The starting design is an antibody Fv set against an HTH merR-type domain-containing protein from the Patescibacteria group.

Target: MTTQQEQEQYLRRGRLLNQLERGNSISETDSAWFLGINTKTLNSWFHSGLLSPGRVVTSGGRGLGLINYNAEQLARAAVIQGLKRTPRYTGDDIRAALREPGYLSHYRDLIPAELHQMLGLTDKIS

Starting design: VH: QVQLLQSGAELVRPGSSVKISCKASGYTFTSYRMHWVKQRPGQGLEWIGQISPKFGTTHYNGNFRDKATLTADKSSSTAYMHLSSLTSEDSAVYFCARQFSFFYELAYWGQGTLVTVSA VL: DIQMTQSPASLSVSVGETVTITCRASENIGAKLIWYQQKQGKSPQLLVYAVSYLFDGVPSRFSGSGSGTQYSLKINSLQSEDFGSYYCQHNGLFRFTFGAGTKLEIK

Computed backbone of the complex, before any changes:
Amino acid sequence: MTTQQEQEQYLRRGRLLNQLERGNSISETDSAWFLGINTKTLNSWFHSGLLSPGRVVTSGGRGLGLINYNAEQLARAAVIQGLKRTPRYTGDDIRAALREPGYLSHYRDLIPAELHQMLGLTDKIS
Amino acid sequence: QVQLLQSGAELVRPGSSVKISCKASGYTFTSYRMHWVKQRPGQGLEWIGQISPKFGTTHYNGNFRDKATLTADKSSSTAYMHLSSLTSEDSAVYFCARQFSFFYELAYWGQGTLVTVSA
Amino acid sequence: DIQMTQSPASLSVSVGETVTITCRASENIGAKLIWYQQKQGKSPQLLVYAVSYLFDGVPSRFSGSGSGTQYSLKINSLQSEDFGSYYCQHNGLFRFTFGAGTKLEIK
């Protein structure tokens, strides 16, 4: 990766985090990029109900429906990705884990650190 | 226009404490973290810590963990820093600063508060 | 922690000269480099972020460059209002490391 590409990715990540911290949602493409998740995978999780409903914005009829995700949904997607990488976790196990109150705090180590303060997740005492 | 207005200069005795205020205007107070920076006379800048006004959560430079306590009052859009057990080493100008973006580029600064600790 | 070594510590220059200030990080910091200006008796002001991007209102005579561990701030055709101290800073998540500063004085 070039120095210019590194700067551009750093600034792109910062702009997305600014929007999320202000309570705005970001596009499905930007969400996938931010999380390092395939866009089709993220879309599949949304439509299967694994990724719980948040703010949804769809374009007019000439494009595919555009899904936007807020910080909580991005954190949920990060947890799903981490749990799918965990041996012995079935889809039912993942769905059960995601229904537990406070699951974001429980799985905070699977969530990008930048999202912790936006979501009120408690930092470890340093 | 973003403005940060700090409380006035303090002259205090060793062993006492002081609470500095930083009143924010021109933006949504809870949408941005507030940072605090120390500058001793003739010396450089030293980061103290930051607070999320929305959640009250904090992160400190380890050198200040037992010295500074950061709080925020959403209703008055005011951030506070409490300094305890003051010594002459705490004599400095203290700034509050708001980040420009998520990555802590400190674009907006208060005017500074001089704290003088003397016997 | 990342150490930021800034040089020179001070510099005497005349209006109209070109000045270069350097900052060296103890490890690769990539795009996480910021420059501040502080005039005597005033608050610091953001000049440059992400190595080379000028903050709003900063004159184009200022430019930042560098990568890896070596970074520079250049001031072309120095103006009288440019005298003061300059600080580099690494801005990692939840960590701030300032250089010791460079004082720019009138020759």

Binder residues carry a VH or VL label and are numbered sequentially along each chain. Unlabelled residues belong to the target. Every structure and outcome here comes from prediction, with nothing measured.

The Fv spans two mostly helical stretches of the target. VL covers Q7, Y10 and L11, while CDR-H3 lies along the surface from Y10 to E21. VH R33 bridges the stretches, pairing with E21 and hydrogen bonding to Q117. CDR-H2 meets Q117 through G120, and CDR-L3 rests on A113 and E114.

## Design 1: VH 55 and 103

Is VH F55R/F103M likely to reinforce the interaction?

Result: No, predicted binding is about the same.

In CDR-H2, VH F55 lies across Q117 through G120. Arginine covers only M118 but hydrogen bonds to its backbone, perhaps compensating. In CDR-H3, methionine keeps Y10 and G14, trading R13 and L17 for L11. The starting design stays.

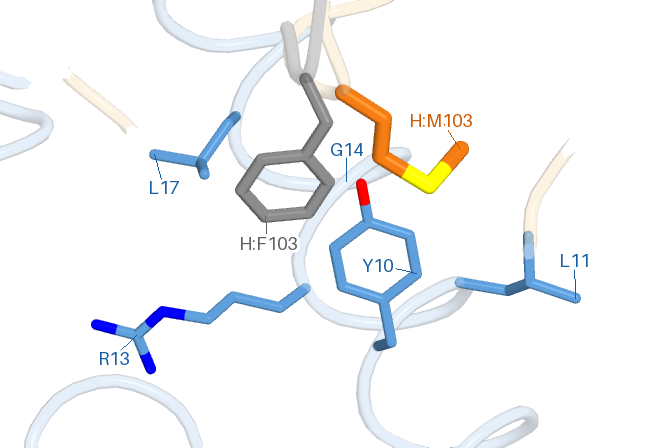
VH F103M near Y10, L11 and G14, with the old side chain gray, the new one orange and target residues blue. These views use one predicted model apiece and draw its polar contacts as dashes; a bond that most other predictions lack is treated as absent in the text.

## Design 2: VH 33 and VL 94

Does VH R33F with VL F94L help, hurt or make no difference?

Result: It hurts predicted binding.

Phenylalanine cannot reproduce the salt bridge to E21 or the hydrogen bond to Q117 that VH R33 makes from CDR-H1. VL F94, in CDR-L3, only grazes Q117 beforehand. The variant has no reliable pose, and this pair alone cannot assign blame.

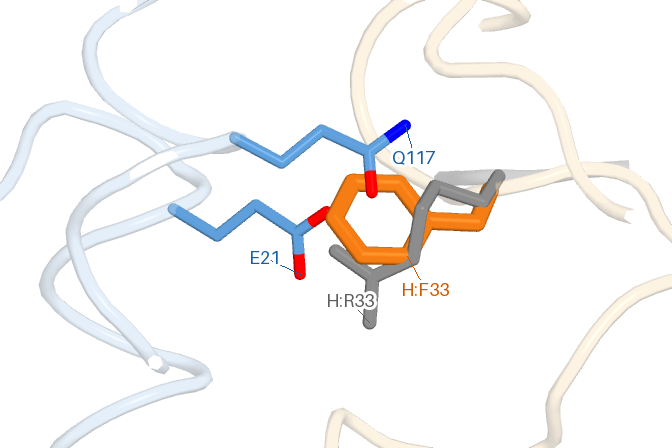
VH R33F beside E21 and Q117.

## Design 3: VL 49 and 50

Can I order VL Y49I/A50D without worrying about losing binding?

Result: No, binding likely drops.

Framework residue VL Y49 rests on L11. In CDR-L2, VL A50 sits against Y10 and L11, its backbone bonding to Q7. Burying aspartate's charge there could be costly, but the new contacts are too uncertain to tell.

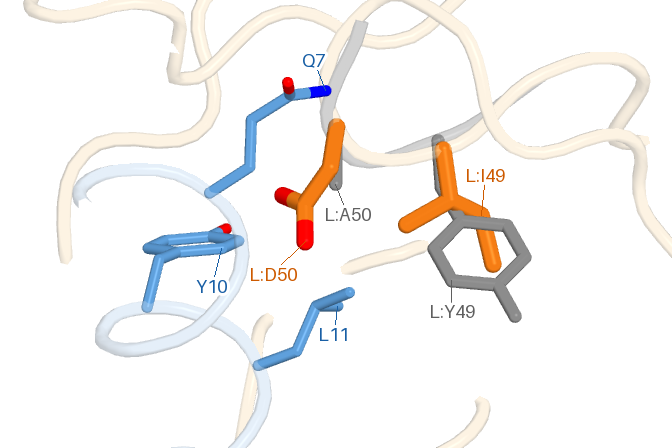
VL Y49I/A50D laid onto the earlier pose, near Q7, Y10 and L11.

## Design 4: VH 102 and VL 94

If we swap in VH F102I with VL F94T, does the binder hold on differently?

Result: Yes, its predicted grip weakens.

VH F102 reaches from CDR-H3 to L17, E21, E114 and M118, and its backbone bonds to N18. Isoleucine may be too short to span both stretches. However, VL F94 changes too, and no dependable pose emerges.

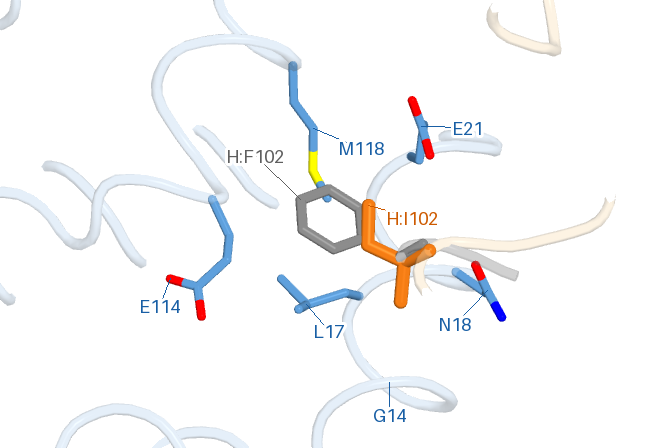
VH F102I among L17, N18, E21, E114 and M118.

## Design 5: VH 33

How does VH R33F alone affect the bound state?

Result: The modelled bound state is destabilised.

Again the pose is unresolved, so this substitution could account for design 2 by itself. A rigid, nonpolar ring seems poorly suited to the space between E21 and Q117.

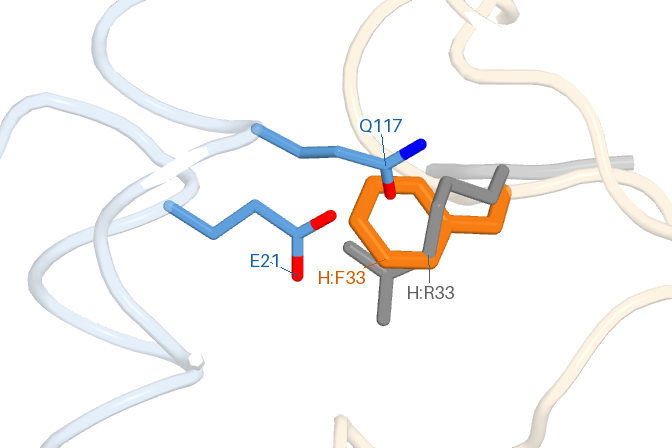
VH R33F with E21 and Q117.

## Design 6: VH 33 and 55

Is VH R33L/F55N likely to strengthen the interaction?

Result: No, it is likely left as is.

Leucine loses the E21 salt bridge but still touches Q117. Asparagine gives up most of the ring's packing and bonds to the Q117 backbone, while VH Y32 loses R22. The salt bridge thus appears dispensable in this pairing, suggesting that phenylalanine's shape was part of its problem. The starting design remains the best so far.

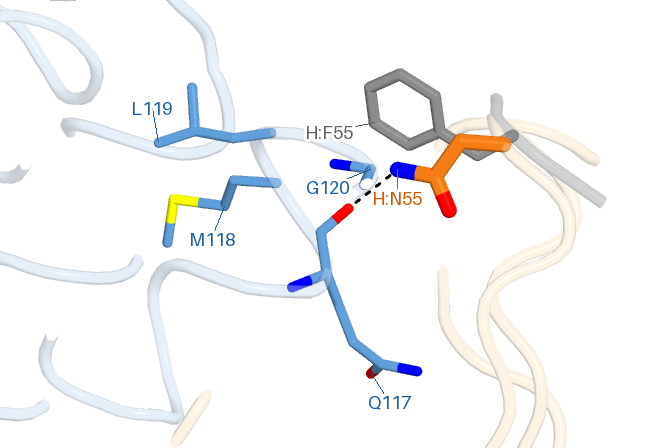
VH F55N beside Q117 through G120.

## Design 7: VH 55 and VL 94

How does VH F55P with VL F94Y rate: helpful, harmful or neutral?

Result: It helps predicted binding.

Proline touches only M118. Tyrosine adds a hydroxyl to a ring that merely brushed Q117, and now bonds to the backbones of A113 and Q117. VH S52 and VH T57 also gain hydrogen bonds to Q117. This polar network plausibly explains the gain, though neither substitution is isolated. Both carry forward.

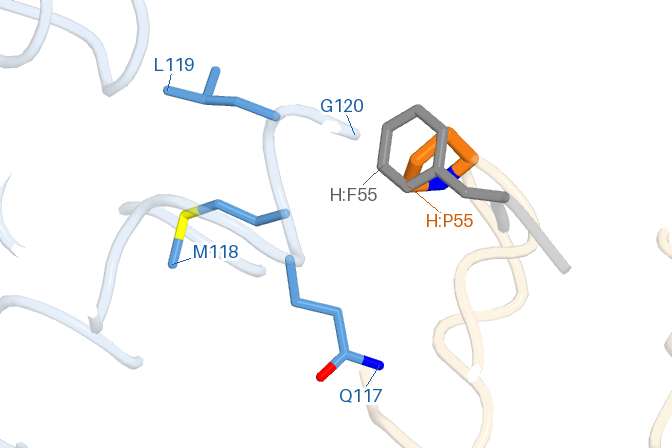
VH F55P beside Q117 through G120.

## Design 8: VH 55 and 103

Can I order VH P55I/F103V and expect to keep binding?

Result: Yes, binding should improve.

Isoleucine keeps proline's contact with M118. Valine gives up the ring's packing on Y10, R13, G14 and L17 without a lasting replacement, and a Q117 hydrogen bond shifts from VH S52 to VH T57. These contacts do not explain the gain. This becomes the best design so far.

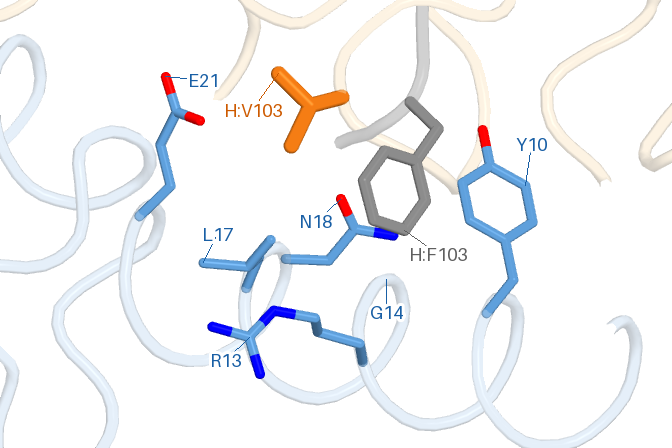
VH F103V near Y10, R13, G14 and L17.

## Design 9: VH 33 and 101, VL 91

Does swapping in VH R33S/S101T with VL N91F change the binder's hold?

Result: Yes, the predicted hold is far weaker.

Serine lacks arginine's reach to E21 and Q117, and phenylalanine cannot make the hydrogen bond from VL N91 in CDR-L3 to Y10. VH S101 only skims N18 beforehand. Losing polar anchors on both chains may be responsible, but there is no reliable pose to check.

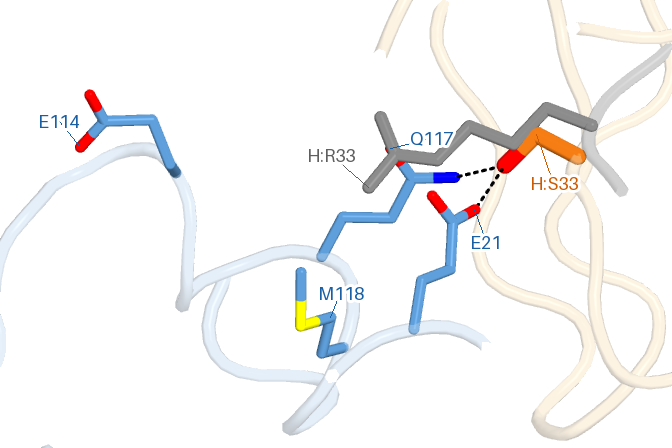
VH R33S near E21 and Q117.

## Design 10: VH 31 and VL 49

What does VH S31N with VL Y49L do to the bound state?

Result: It is predicted to be strongly destabilised.

In CDR-H1, asparagine packs against R22, which serine scarcely reached. Leucine, however, largely loses tyrosine's contact with L11. VH T57 also lets go of Q117, although VH H59 gains a bond there. The losses may outweigh the gains.

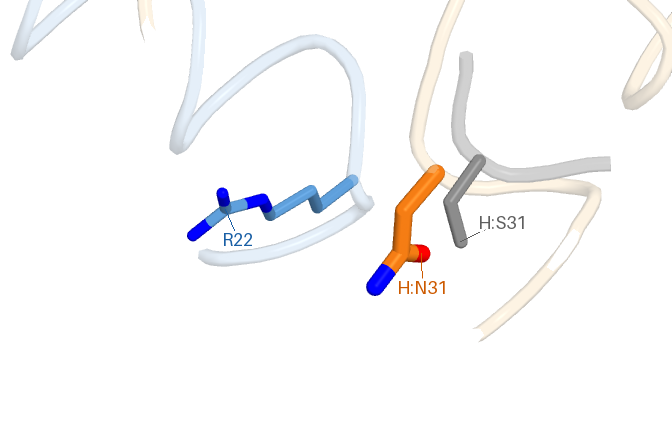
VH S31N beside R22.

## Design 11: VL 53

Is VL Y53W likely to reinforce the interaction?

Result: No, it is likely undermined.

VL Y53, in CDR-L2, covers Q7 and L11. Tryptophan keeps only L11, and the backbone bond from VL A50 to Q7 disappears. The larger ring may nudge the loop away from the helix.

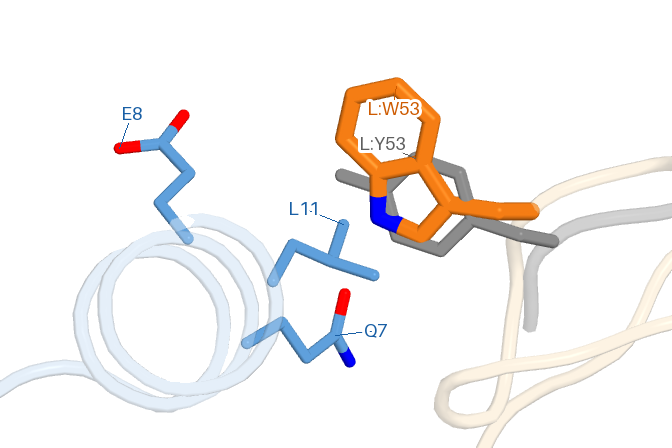
VL Y53W near Q7, E8 and L11.

## Design 12: VL 52 and 53

Is VL S52A/Y53V helpful, harmful or neutral?

Result: Harmful to predicted binding.

Alanine removes the hydroxyl that bonds to Q7, while valine hardly reaches Q7 or L11. VH T57 also loses its backbone bond to Q117. Trimming both side chains seems to leave CDR-L2 with too little contact.

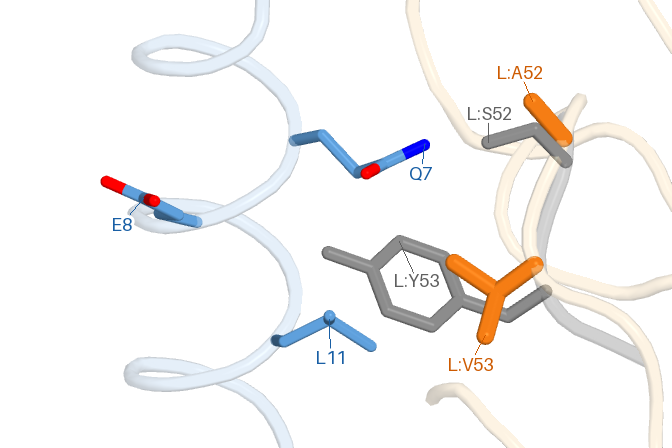
VL S52A/Y53V near Q7, E8 and L11.

## Design 13: VH 100 and VL 53

Can I order VH F100Y with VL Y53R without sacrificing binding?

Result: Yes, binding is expected to hold steady.

The CDR-H3 ring stays peripheral, brushing N18 instead of R22. Arginine preserves packing on Q7 and L11, presumably through its long aliphatic stem, so VL 53 apparently need not be aromatic. Design 8 remains the best so far.

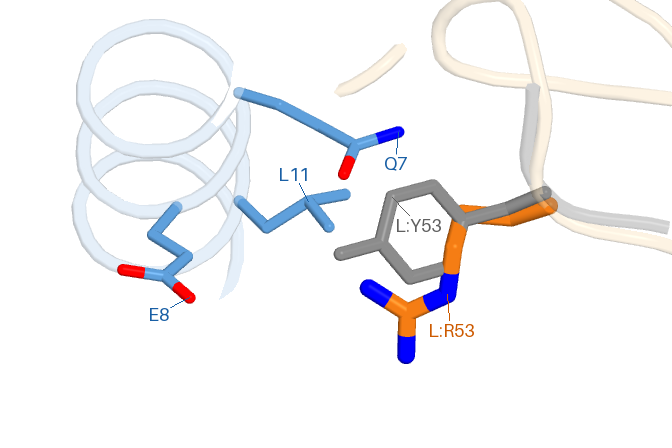
VL Y53R near Q7, E8 and L11.

## Design 14: VH 102, VL 53 and 94

If we swap in VH F102L with VL Y53R/Y94D, does the grip change?

Result: Yes, it is predicted to loosen.

VH F102 packs against G14 in the best design so far, whereas leucine only grazes N18. Aspartate loses tyrosine's bonds to A113 and Q117. Arginine again covers Q7 and L11, making the other two substitutions the likelier causes.

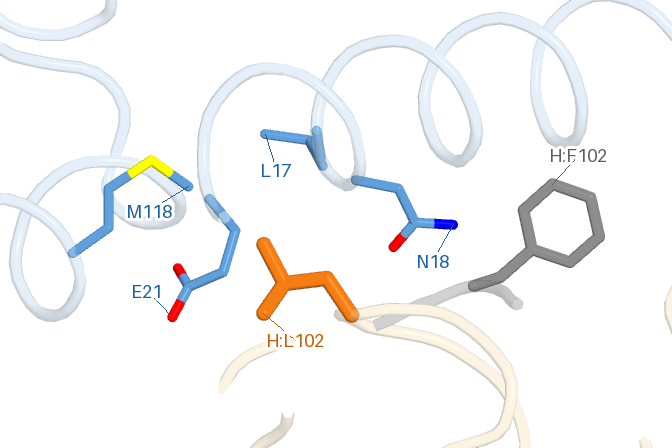
VH F102L near L17, N18, E21 and M118, with the old binder laid onto the new pose.

## Design 15: VH 51 and VL 31

How would you characterise the effect of VH I51Y with VL A31G?

Result: The modelled bound state is greatly destabilised.

Glycine removes the CDR-L1 methyl that rests on Q7 and Y10. VH I51 has little contact with Q117, so tyrosine might instead disturb CDR-H2 itself. Without a trustworthy pose, both explanations remain tentative.

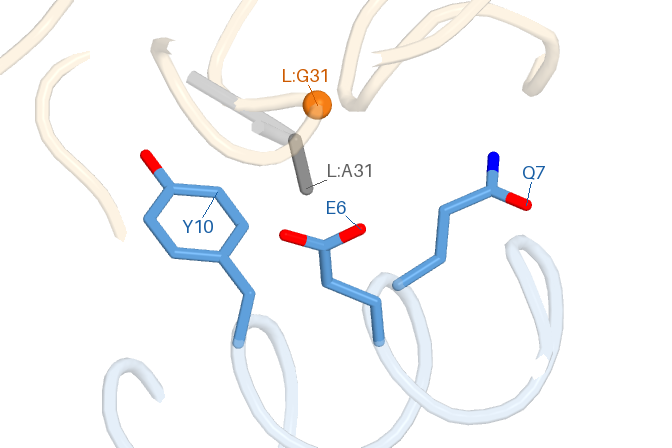
VL A31G laid onto the earlier pose, near E6, Q7 and Y10.

## Design 16: VL 31

Is VL A31V likely to strengthen the interaction?

Result: Yes, it is likely reinforced.

Valine keeps Q7 and Y10 and extends to E6, probably filling space that alanine leaves open. Elsewhere, VH H59 gains a bond to Q117 and VL A50 loses L11. The substitution carries forward.

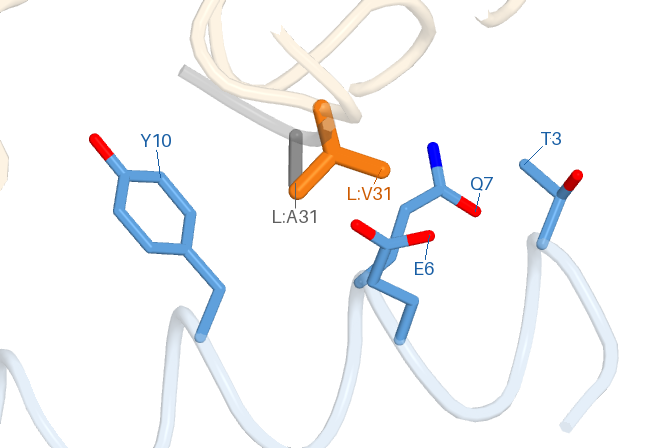
VL A31V near T3, E6, Q7 and Y10.

## Design 17: VH 104, VL 53 and 94

Does VH Y104I with VL Y53I/Y94N help, hurt or change nothing?

Result: It helps predicted binding.

VL I53 preserves packing on Q7 and L11. Neither residue at VH 104, in CDR-H3, makes lasting target contact. VL N94 gives up tyrosine's bond to A113 and only brushes Q117, while VL Y49 loses L11 and VH S31 loses R22. The contacts leave the improvement unexplained. All three substitutions are kept.

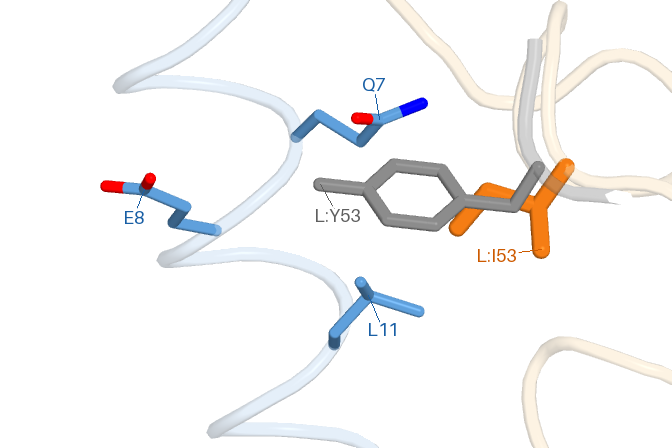
VL Y53I near Q7, E8 and L11.

## What this target wants

Design 17 is the best overall, with a confidently modelled interface and predicted binding far better than at the start. It carries VH F55I/F103V/Y104I and VL A31V/Y53I/F94N.

Final design: VH: QVQLLQSGAELVRPGSSVKISCKASGYTFTSYRMHWVKQRPGQGLEWIGQISPKIGTTHYNGNFRDKATLTADKSSSTAYMHLSSLTSEDSAVYFCARQFSFVIELAYWGQGTLVTVSA VL: DIQMTQSPASLSVSVGETVTITCRASENIGVKLIWYQQKQGKSPQLLVYAVSILFDGVPSRFSGSGSGTQYSLKINSLQSEDFGSYYCQHNGLNRFTFGAGTKLEIK

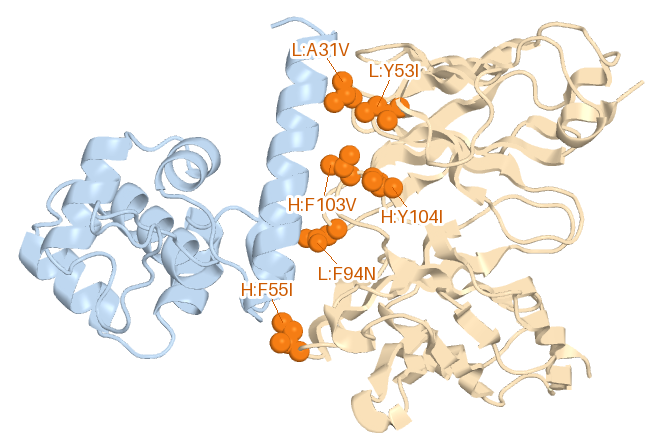
The final complex, with the target pale blue, the binder pale orange and side chains changed from the start as orange spheres.

Around Q7, Y10 and L11, the predictions favor close, moderately sized packing: valine at VL 31, alanine at VL 50, and a side chain at VL 53, such as isoleucine, that covers both Q7 and L11. Hydrogen bonds from VL S52 to Q7 and VL N91 to Y10 complete this patch.

Further along, they favor keeping the VH F102 ring against G14, L17, N18 and E21. Q117 draws polar partners from VH R33, VH Q50, VH T57 and VH H59. VH R33 also pairs with E21, although leucine is tolerated there alongside VH F55N. Smaller aliphatic residues suffice at VH 55, against M118, and at VH 103, which ends up touching Y10.

The clearest things to avoid are phenylalanine at VH 33 and tryptophan at VL 53, each predicted to weaken binding on its own. The predictions also disfavor shrinking VH F102, removing the VL 31 side chain, replacing VL Y49, putting aspartate at VL 50, or losing the polar groups of VL S52 and VL N91, though that evidence comes only from combined substitutions.